# Mutations in a minibinder against a plant DUF538 domain

An isoleucine in a loop between two strands marks the binding site on this DUF538 domain-containing protein from Mesangiospermae. A helical minibinder of 91 residues is modelled against it. All structures and binding effects described here are computed, not measured.

Target sequence: MSQQVIANHRENAEVYTDPVVCKQKSLELLKEINMPNGLLPLEDIVEVGRNPETGFVWLKQNKAKEHKFKKIGKLVWYDTEVTAFVEDRRMKKLTGVKSKEILIWVTLSDITISDPESKKISFGTPTGLSRSFPVSAFEEEEEEEKEEKEEEKK

Starting binder: SKKEFKKMLKELLKEAREKSKTAEQAIIDFQYLVAEALEDVEDPAKYFAKNMSYEDLEKLVYEELNFTSPEDLKTQEEKLKQMKDEIERLQ

Computed backbone of the complex, before any changes:
Amino acid sequence: MSQQVIANHRENAEVYTDPVVCKQKSLELLKEINMPNGLLPLEDIVEVGRNPETGFVWLKQNKAKEHKFKKIGKLVWYDTEVTAFVEDRRMKKLTGVKSKEILIWVTLSDITISDPESKKISFGTPTGLSRSFPVSAFEEEEEEEKEEKEEEKK
Amino acid sequence: SKKEFKKMLKELLKEAREKSKTAEQAIIDFQYLVAEALEDVEDPAKYFAKNMSYEDLEKLVYEELNFTSPEDLKTQEEKLKQMKDEIERLQ
């Protein structure tokens, strides 16, 4: 299913397959669309594609990953292929991402920051339901801050 | 208490039902409402499983959602099976 959509958008797309470059490009994407840098915590990315004309992006990883966003106690699952149509502060028609809501996994289809001053990011379902959380729950510490903390411990 | 938790779940199911047109919407919204109610609990899913049997949950869902269409009942059963499996895994 997603492979056909990826194939349809591969023409004129920028495609990267080096793992270091893939990680860099995923972070650049998030920054360019004004999304928090920890929103896509994929570590073994084997392919990243982006079609600038359509806004379609895809990220492929070897293995599905569960990630816990500890600030909000939320478990999120990322499939081996994650796709979306992106624009400023929005990921539409998102595939490959589910959140655990108490006893069930709920498919997510939209991620939006409607008002950047609110510091809230919203996750929507295909049926139109949504939940909002602080943007800060999805931010990762910069490498510089990590080094400063380690020095303070010493 | 378990009695207070069950009462809370009943009220959340009623709220989810009023806001929804389908069983899928109602069950997802119910889980969202539970997550909001348990936002201060370290492991809400485990808390839920510890304080609510599947048998009681199933009964509440059928009684409070009260869907009648075959499509809604099928979806409801699919979601309930997922909840049953998760409760059993956490116990």

Binder helices 2 and 3 meet that isoleucine, target I102. Helix 2 also reaches target T127 and L129, while helix 5 lies along target K100, L103 and I104. Each candidate mutates the parent sequence, meaning the best binder so far, and is compared with it.

## Candidate 1: Y32K and Q82W

Y32K with Q82W is expected to reduce affinity sharply. In the parent sequence, Y32 on helix 2 rests against target E101, T125, L129, S130 and R131, while Q82 on helix 5 touches target I104 and hydrogen-bonds to the W105 backbone. The candidate cannot be placed reliably, so losing the aromatic ring, losing the amide or both could be responsible.

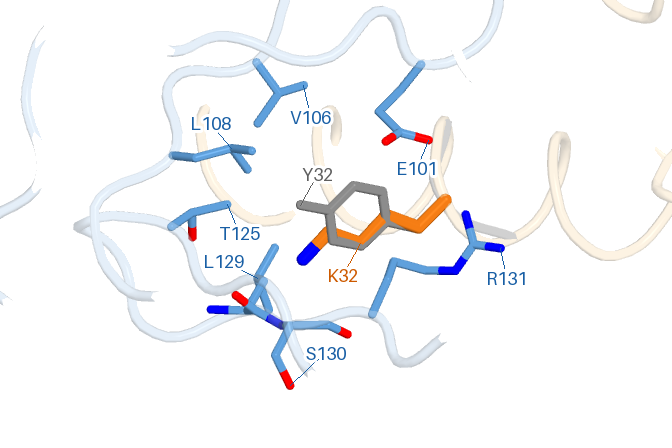
Y32K, overlaid on the parent pose near target E101, L129 and R131, with the old side chain gray, the new one orange and target residues blue. Here and below, any dashes link polar atoms that lie close in one sampled model; the text goes by what most predictions agree on, which may be fewer bonds.

## Candidate 2: F48L and E86P

With F48L and E86P, predicted affinity is much lower. On helix 3, F48 covers target I102 and L103, whereas leucine reaches only L103. On helix 5, proline gives up the salt bridge from E86 to target K100 and only grazes L103. Proline may also distort the helix, consistent with the loss of the nearby Q82 hydrogen bond.

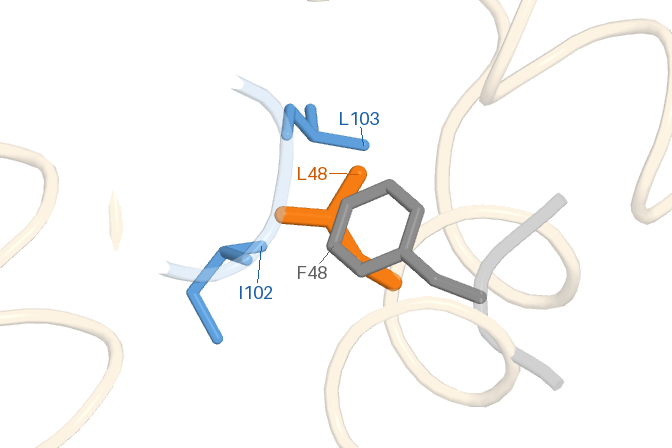
F48L beside target I102 and L103.

## Candidate 3: F48E and Q82W

The candidate carrying F48E and Q82W is predicted to bind far more weakly. Its position on the target is uncertain. A carboxylate would be a poor replacement for the ring against nonpolar target I102 and L103, but Q82W also appears in candidate 1 and could contribute to both results.

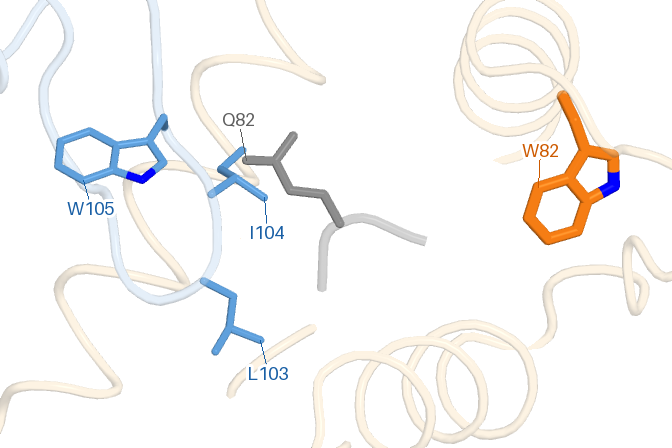
Q82W, overlaid on the parent pose beside target L103, I104 and W105.

## Candidate 4: E86F and I87D

Predicted affinity is far lower with E86F and I87D, both on helix 5. Phenylalanine still touches target K100 and L103 but cannot form a salt bridge. Aspartate loses the contact that I87 makes with L103. The drop plausibly reflects the missing charge pair, the poorer nonpolar cover or both.

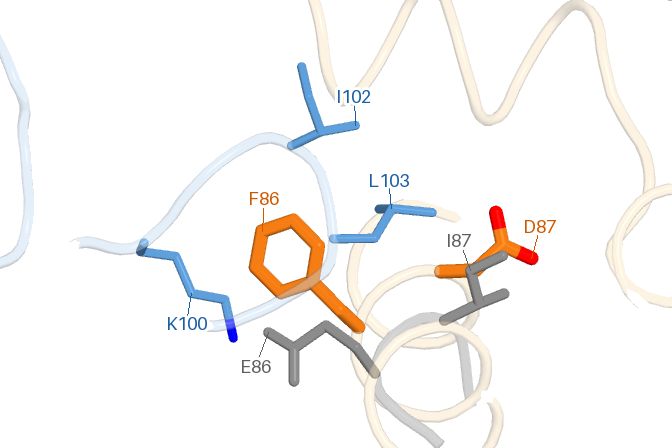
E86F and I87D near target K100, I102 and L103.

## Candidate 5: P44T and E86Q

P44T and E86Q together are expected to reduce affinity greatly. P44 on helix 3 only brushes target I102. Glutamine keeps roughly the shape of E86 but lacks the charge that pairs with target K100. That loss is a possible cause, although the model gives no dependable pose with which to check it.

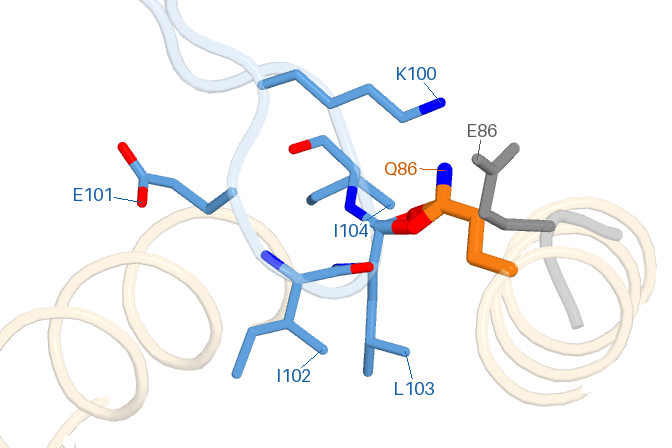
E86Q near target K100 and L103.

## Candidate 6: P44V and Q82L

P44V with Q82L leaves predicted affinity about the same. Valine makes fuller contact with target I102 than proline does. Leucine only skims target I104 and cannot make the glutamine side chain's hydrogen bond to W105. Either that bond is dispensable or the gain at I102 offsets it, and the parent sequence is retained.

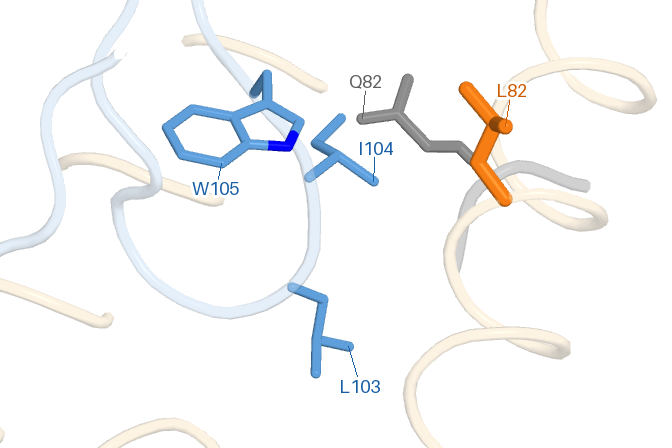
Q82L beside target L103, I104 and W105.

## Candidate 7: V34Q and A45Y

Combining V34Q and A45Y is expected to reduce affinity. Both original residues, on helices 2 and 3 respectively, lie against target I102. Glutamine largely loses that contact, while tyrosine keeps it and extends to target K100. Compact nonpolar side chains may suit this spot better, though the two effects are not separated.

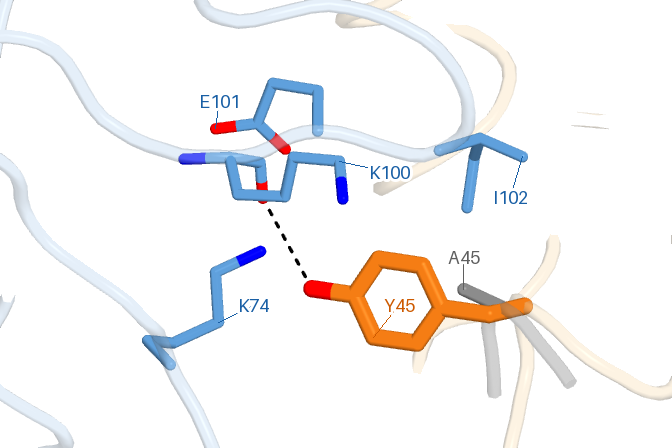
A45Y near target K74, K100 and I102.

## Candidate 8: F48W and E86K

With F48W and E86K, the binder is predicted to bind much more weakly. Tryptophan preserves the contacts with target I102 and L103, and binder P44 now also meets I102. Lysine still touches L103 but replaces the salt bridge with a positive charge close to target K100. Repulsion is the likelier explanation.

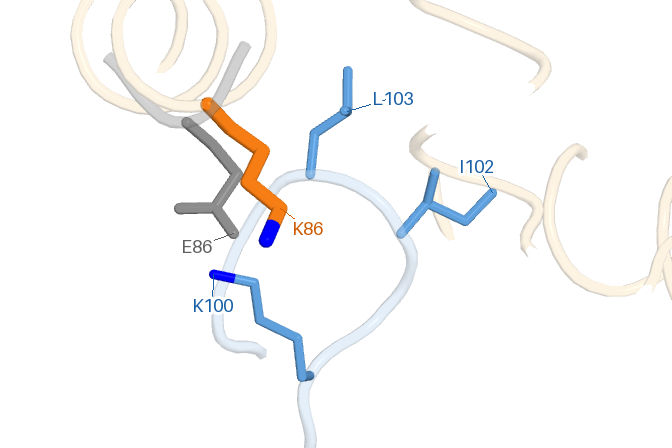
E86K near target K100, I102 and L103.

## Candidate 9: M83R and E86H

For M83R with E86H, predicted affinity is much lower. M83 on helix 5 lies across target L103 and I104, a nonpolar surface unlikely to favor arginine, and histidine removes the negative charge facing target K100. The candidate has no well-defined pose, so both explanations are tentative.

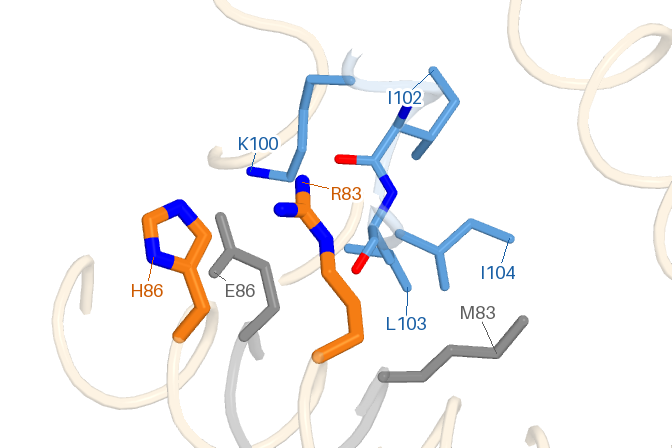
M83R and E86H, overlaid on the parent pose near target K100, L103 and I104.

## Candidate 10: Q25M

Q25M is expected to enhance affinity. Glutamine at this helix 2 position touches target T127, and methionine reaches both T127 and P126. A flexible nonpolar chain probably fits this loop better than an amide. Elsewhere, binder K19 gains contact with target L129 and Q31 with I102 and L103, while Q82 loses its contacts with I104 and W105. The candidate becomes the parent sequence.

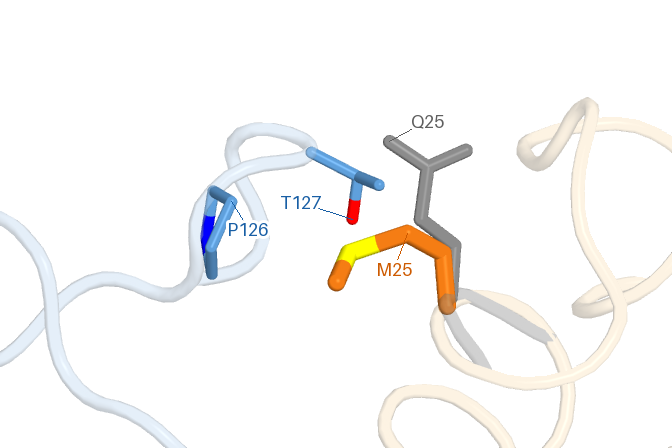
Q25M beside target P126 and T127, with the previous binder overlaid on the new pose.

## Candidate 11: Q31F and K79Y

Adding Q31F and K79Y gives a candidate predicted to bind more tightly. On helix 2, phenylalanine gives up the hydrogen bond from Q31 to the target L103 backbone but spans E101, I102, L103 and I104. On helix 5, tyrosine rests against I104, which lysine scarcely reaches. Binder M25 and I28 also gain contact with target L129. Better nonpolar coverage probably outweighs the lost bond, and both mutations are carried forward.

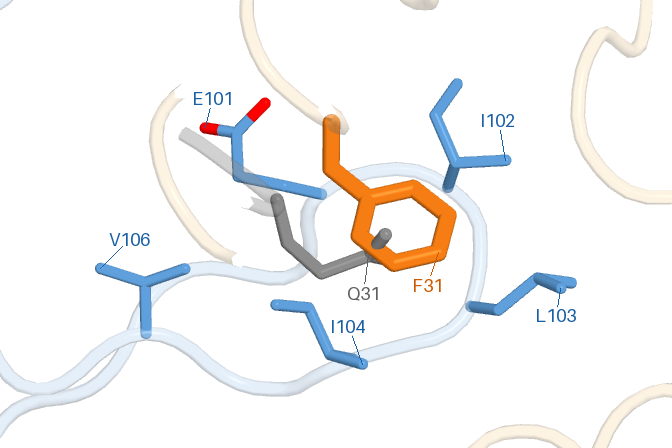
Q31F beside target E101, I102, L103 and I104.

## Candidate 12: I27V and A35G

Predicted affinity is essentially unchanged by I27V and A35G, both on helix 2. Valine, like isoleucine, only brushes target I104. Glycine removes the alanine methyl group and most of its contact with target I102, suggesting that this contact contributes little. Neither mutation is kept.

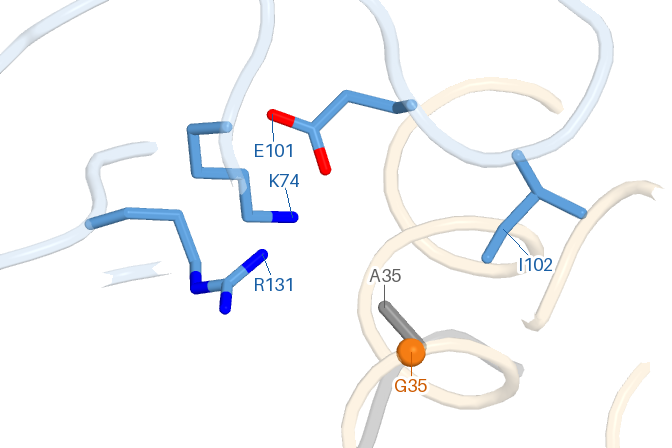
A35G near target E101, I102 and R131.

## Candidate 13: F31M

F31M is expected to have little effect on affinity. Methionine meets the same stretch of the target as phenylalanine, E101 through I104. Position 31 therefore appears to need nonpolar bulk and reach more than an aromatic ring. The parent sequence keeps F31.

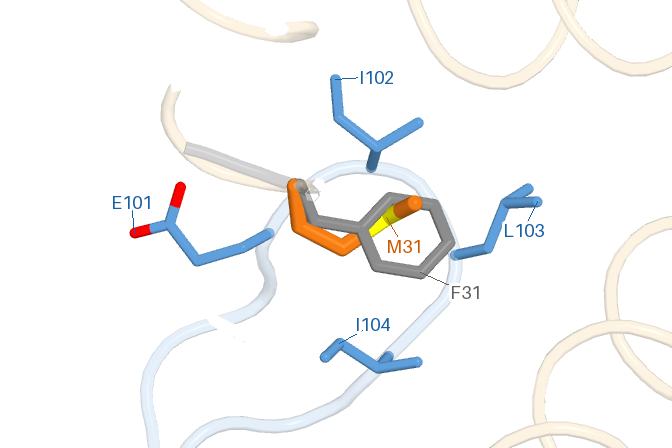
F31M beside target E101, I102, L103 and I104.

## Candidate 14: E24D and T68S

With E24D and T68S, the binder is predicted to bind about as tightly as before. Shortening E24 on helix 2 leaves only a glancing contact with target T127, and loop position 68 has no persistent target contact with either side chain. Both positions seem peripheral, and the parent sequence stands.

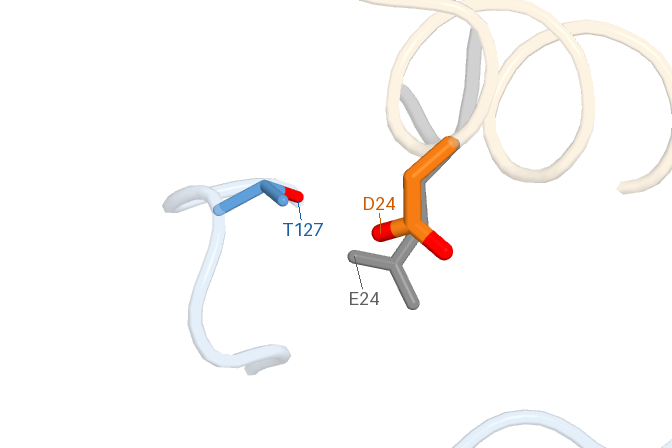
E24D beside target T127.

## Candidate 15: F48W

F48W alone leaves predicted affinity at a similar level. Tryptophan covers target I102 and L103 as phenylalanine does, and binder P44 gains contact with I102 while A35 loses it. This tolerance points to E86K as the main liability in candidate 8, although the parent sequence has since changed. F48 is retained.

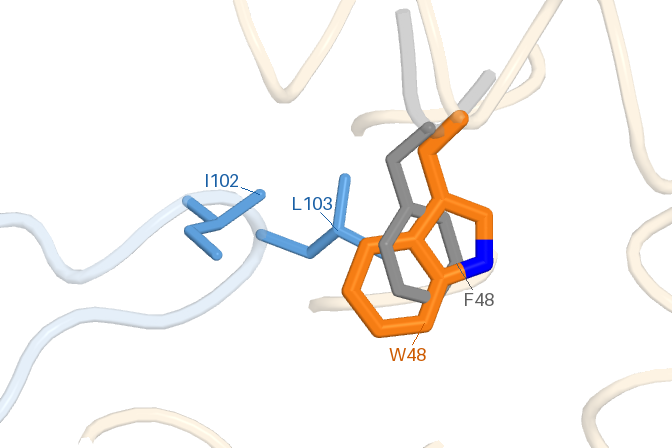
F48W beside target I102 and L103.

## Candidate 16: E24D and F48V

Pairing E24D with F48V is not expected to change affinity appreciably. Aspartate again only grazes target T127, and valine keeps contact with I102 but not L103. Position 48 apparently accepts nonpolar side chains of quite different sizes in this background, which makes E86P the stronger suspect in candidate 2. The mutations are not adopted.

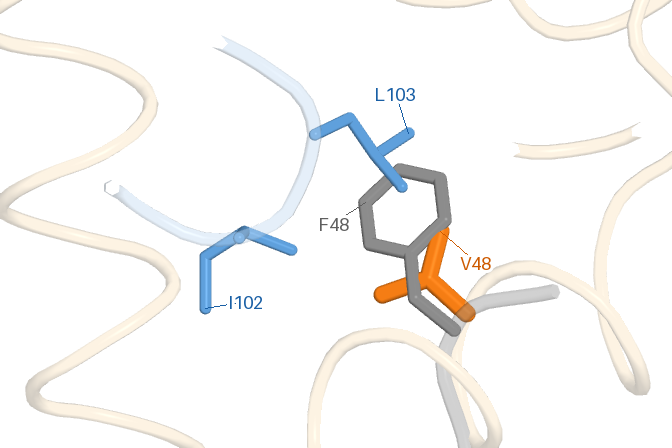
F48V near target I102 and L103.

## Candidate 17: F31V and V34L

Predicted affinity is lower with F31V and V34L. Valine at position 31 still touches target E101 and I104 but no longer reaches I102 or L103, while leucine at position 34 maintains contact with I102. Since methionine is tolerated at 31, the shorter reach of valine is a likely cause, though V34L may contribute. The parent sequence is unchanged.

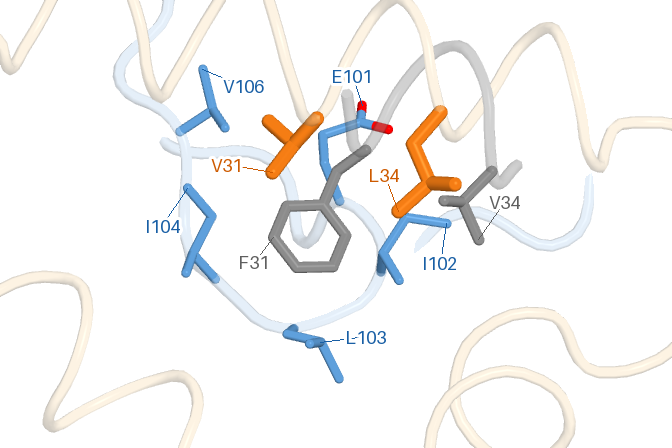
F31V and V34L near target E101, I102, L103 and I104.

## Candidate 18: D29L and K50Q

D29L with K50Q is expected to enhance affinity. Both aspartate and leucine at position 29 on helix 2 touch target L129, but leucine offers it a nonpolar partner instead of a charge. Position 50 on helix 3 has no lasting target contact before or after. D29L is thus the more plausible source of the gain, although it is not tested alone. Both mutations are kept.

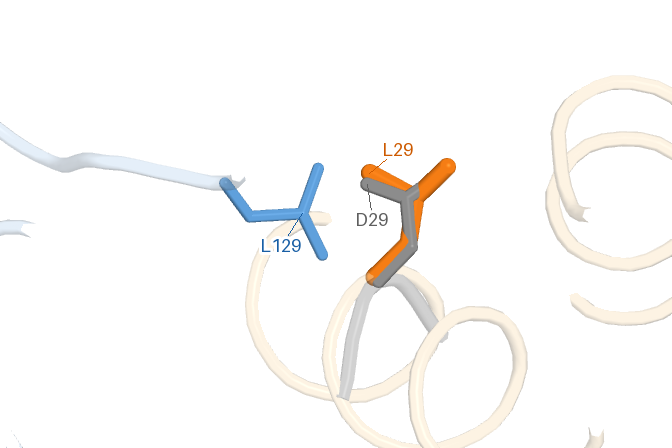
D29L beside target L129.

## Final design

Candidate 18 is the best design overall, carrying Q25M, D29L, Q31F, K50Q and K79Y. Its predicted affinity is far higher than that of the starting binder. The interface is modelled with confidence and again includes the hydrogen bond from binder Q82 to the target W105 backbone.

Final binder: SKKEFKKMLKELLKEAREKSKTAEMAIILFFYLVAEALEDVEDPAKYFAQNMSYEDLEKLVYEELNFTSPEDLKTQEEYLKQMKDEIERLQ

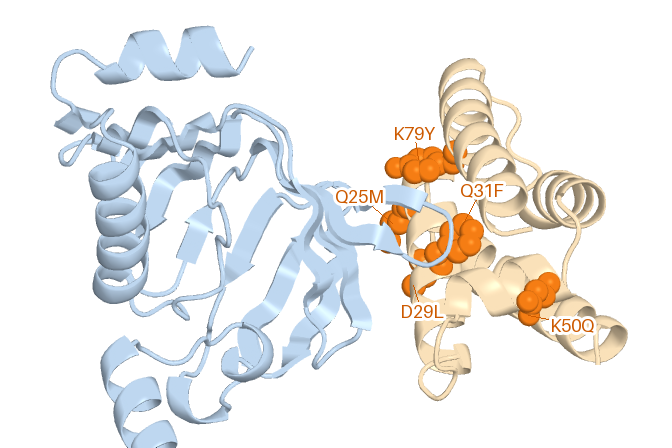
The final complex, with the target pale blue, the binder pale orange and side chains that differ from the start shown as orange spheres.

## What the target wants from a binder

The predictions favor nonpolar coverage of two patches. At target I102, L103 and I104, they favor phenylalanine or methionine at binder position 31, supported by Y79, M83, I87, compact residues at 34 and 45, and a nonpolar residue of variable size at 48. At target T127 and L129, they favor methionine at binder position 25 and probably leucine at 29, alongside I28.

The predictions also favor keeping binder Y32 against target E101 and R131, and a negative charge at binder position 86 opposite target K100. Every candidate that replaces E86 is predicted to bind far more weakly, although each carries a second mutation. On similarly paired evidence, the changes to avoid are charged residues at binder positions 32, 48, 83 and 87, tryptophan at 82, proline within helix 5, and a side chain at 31 too short to reach target I102 and L103.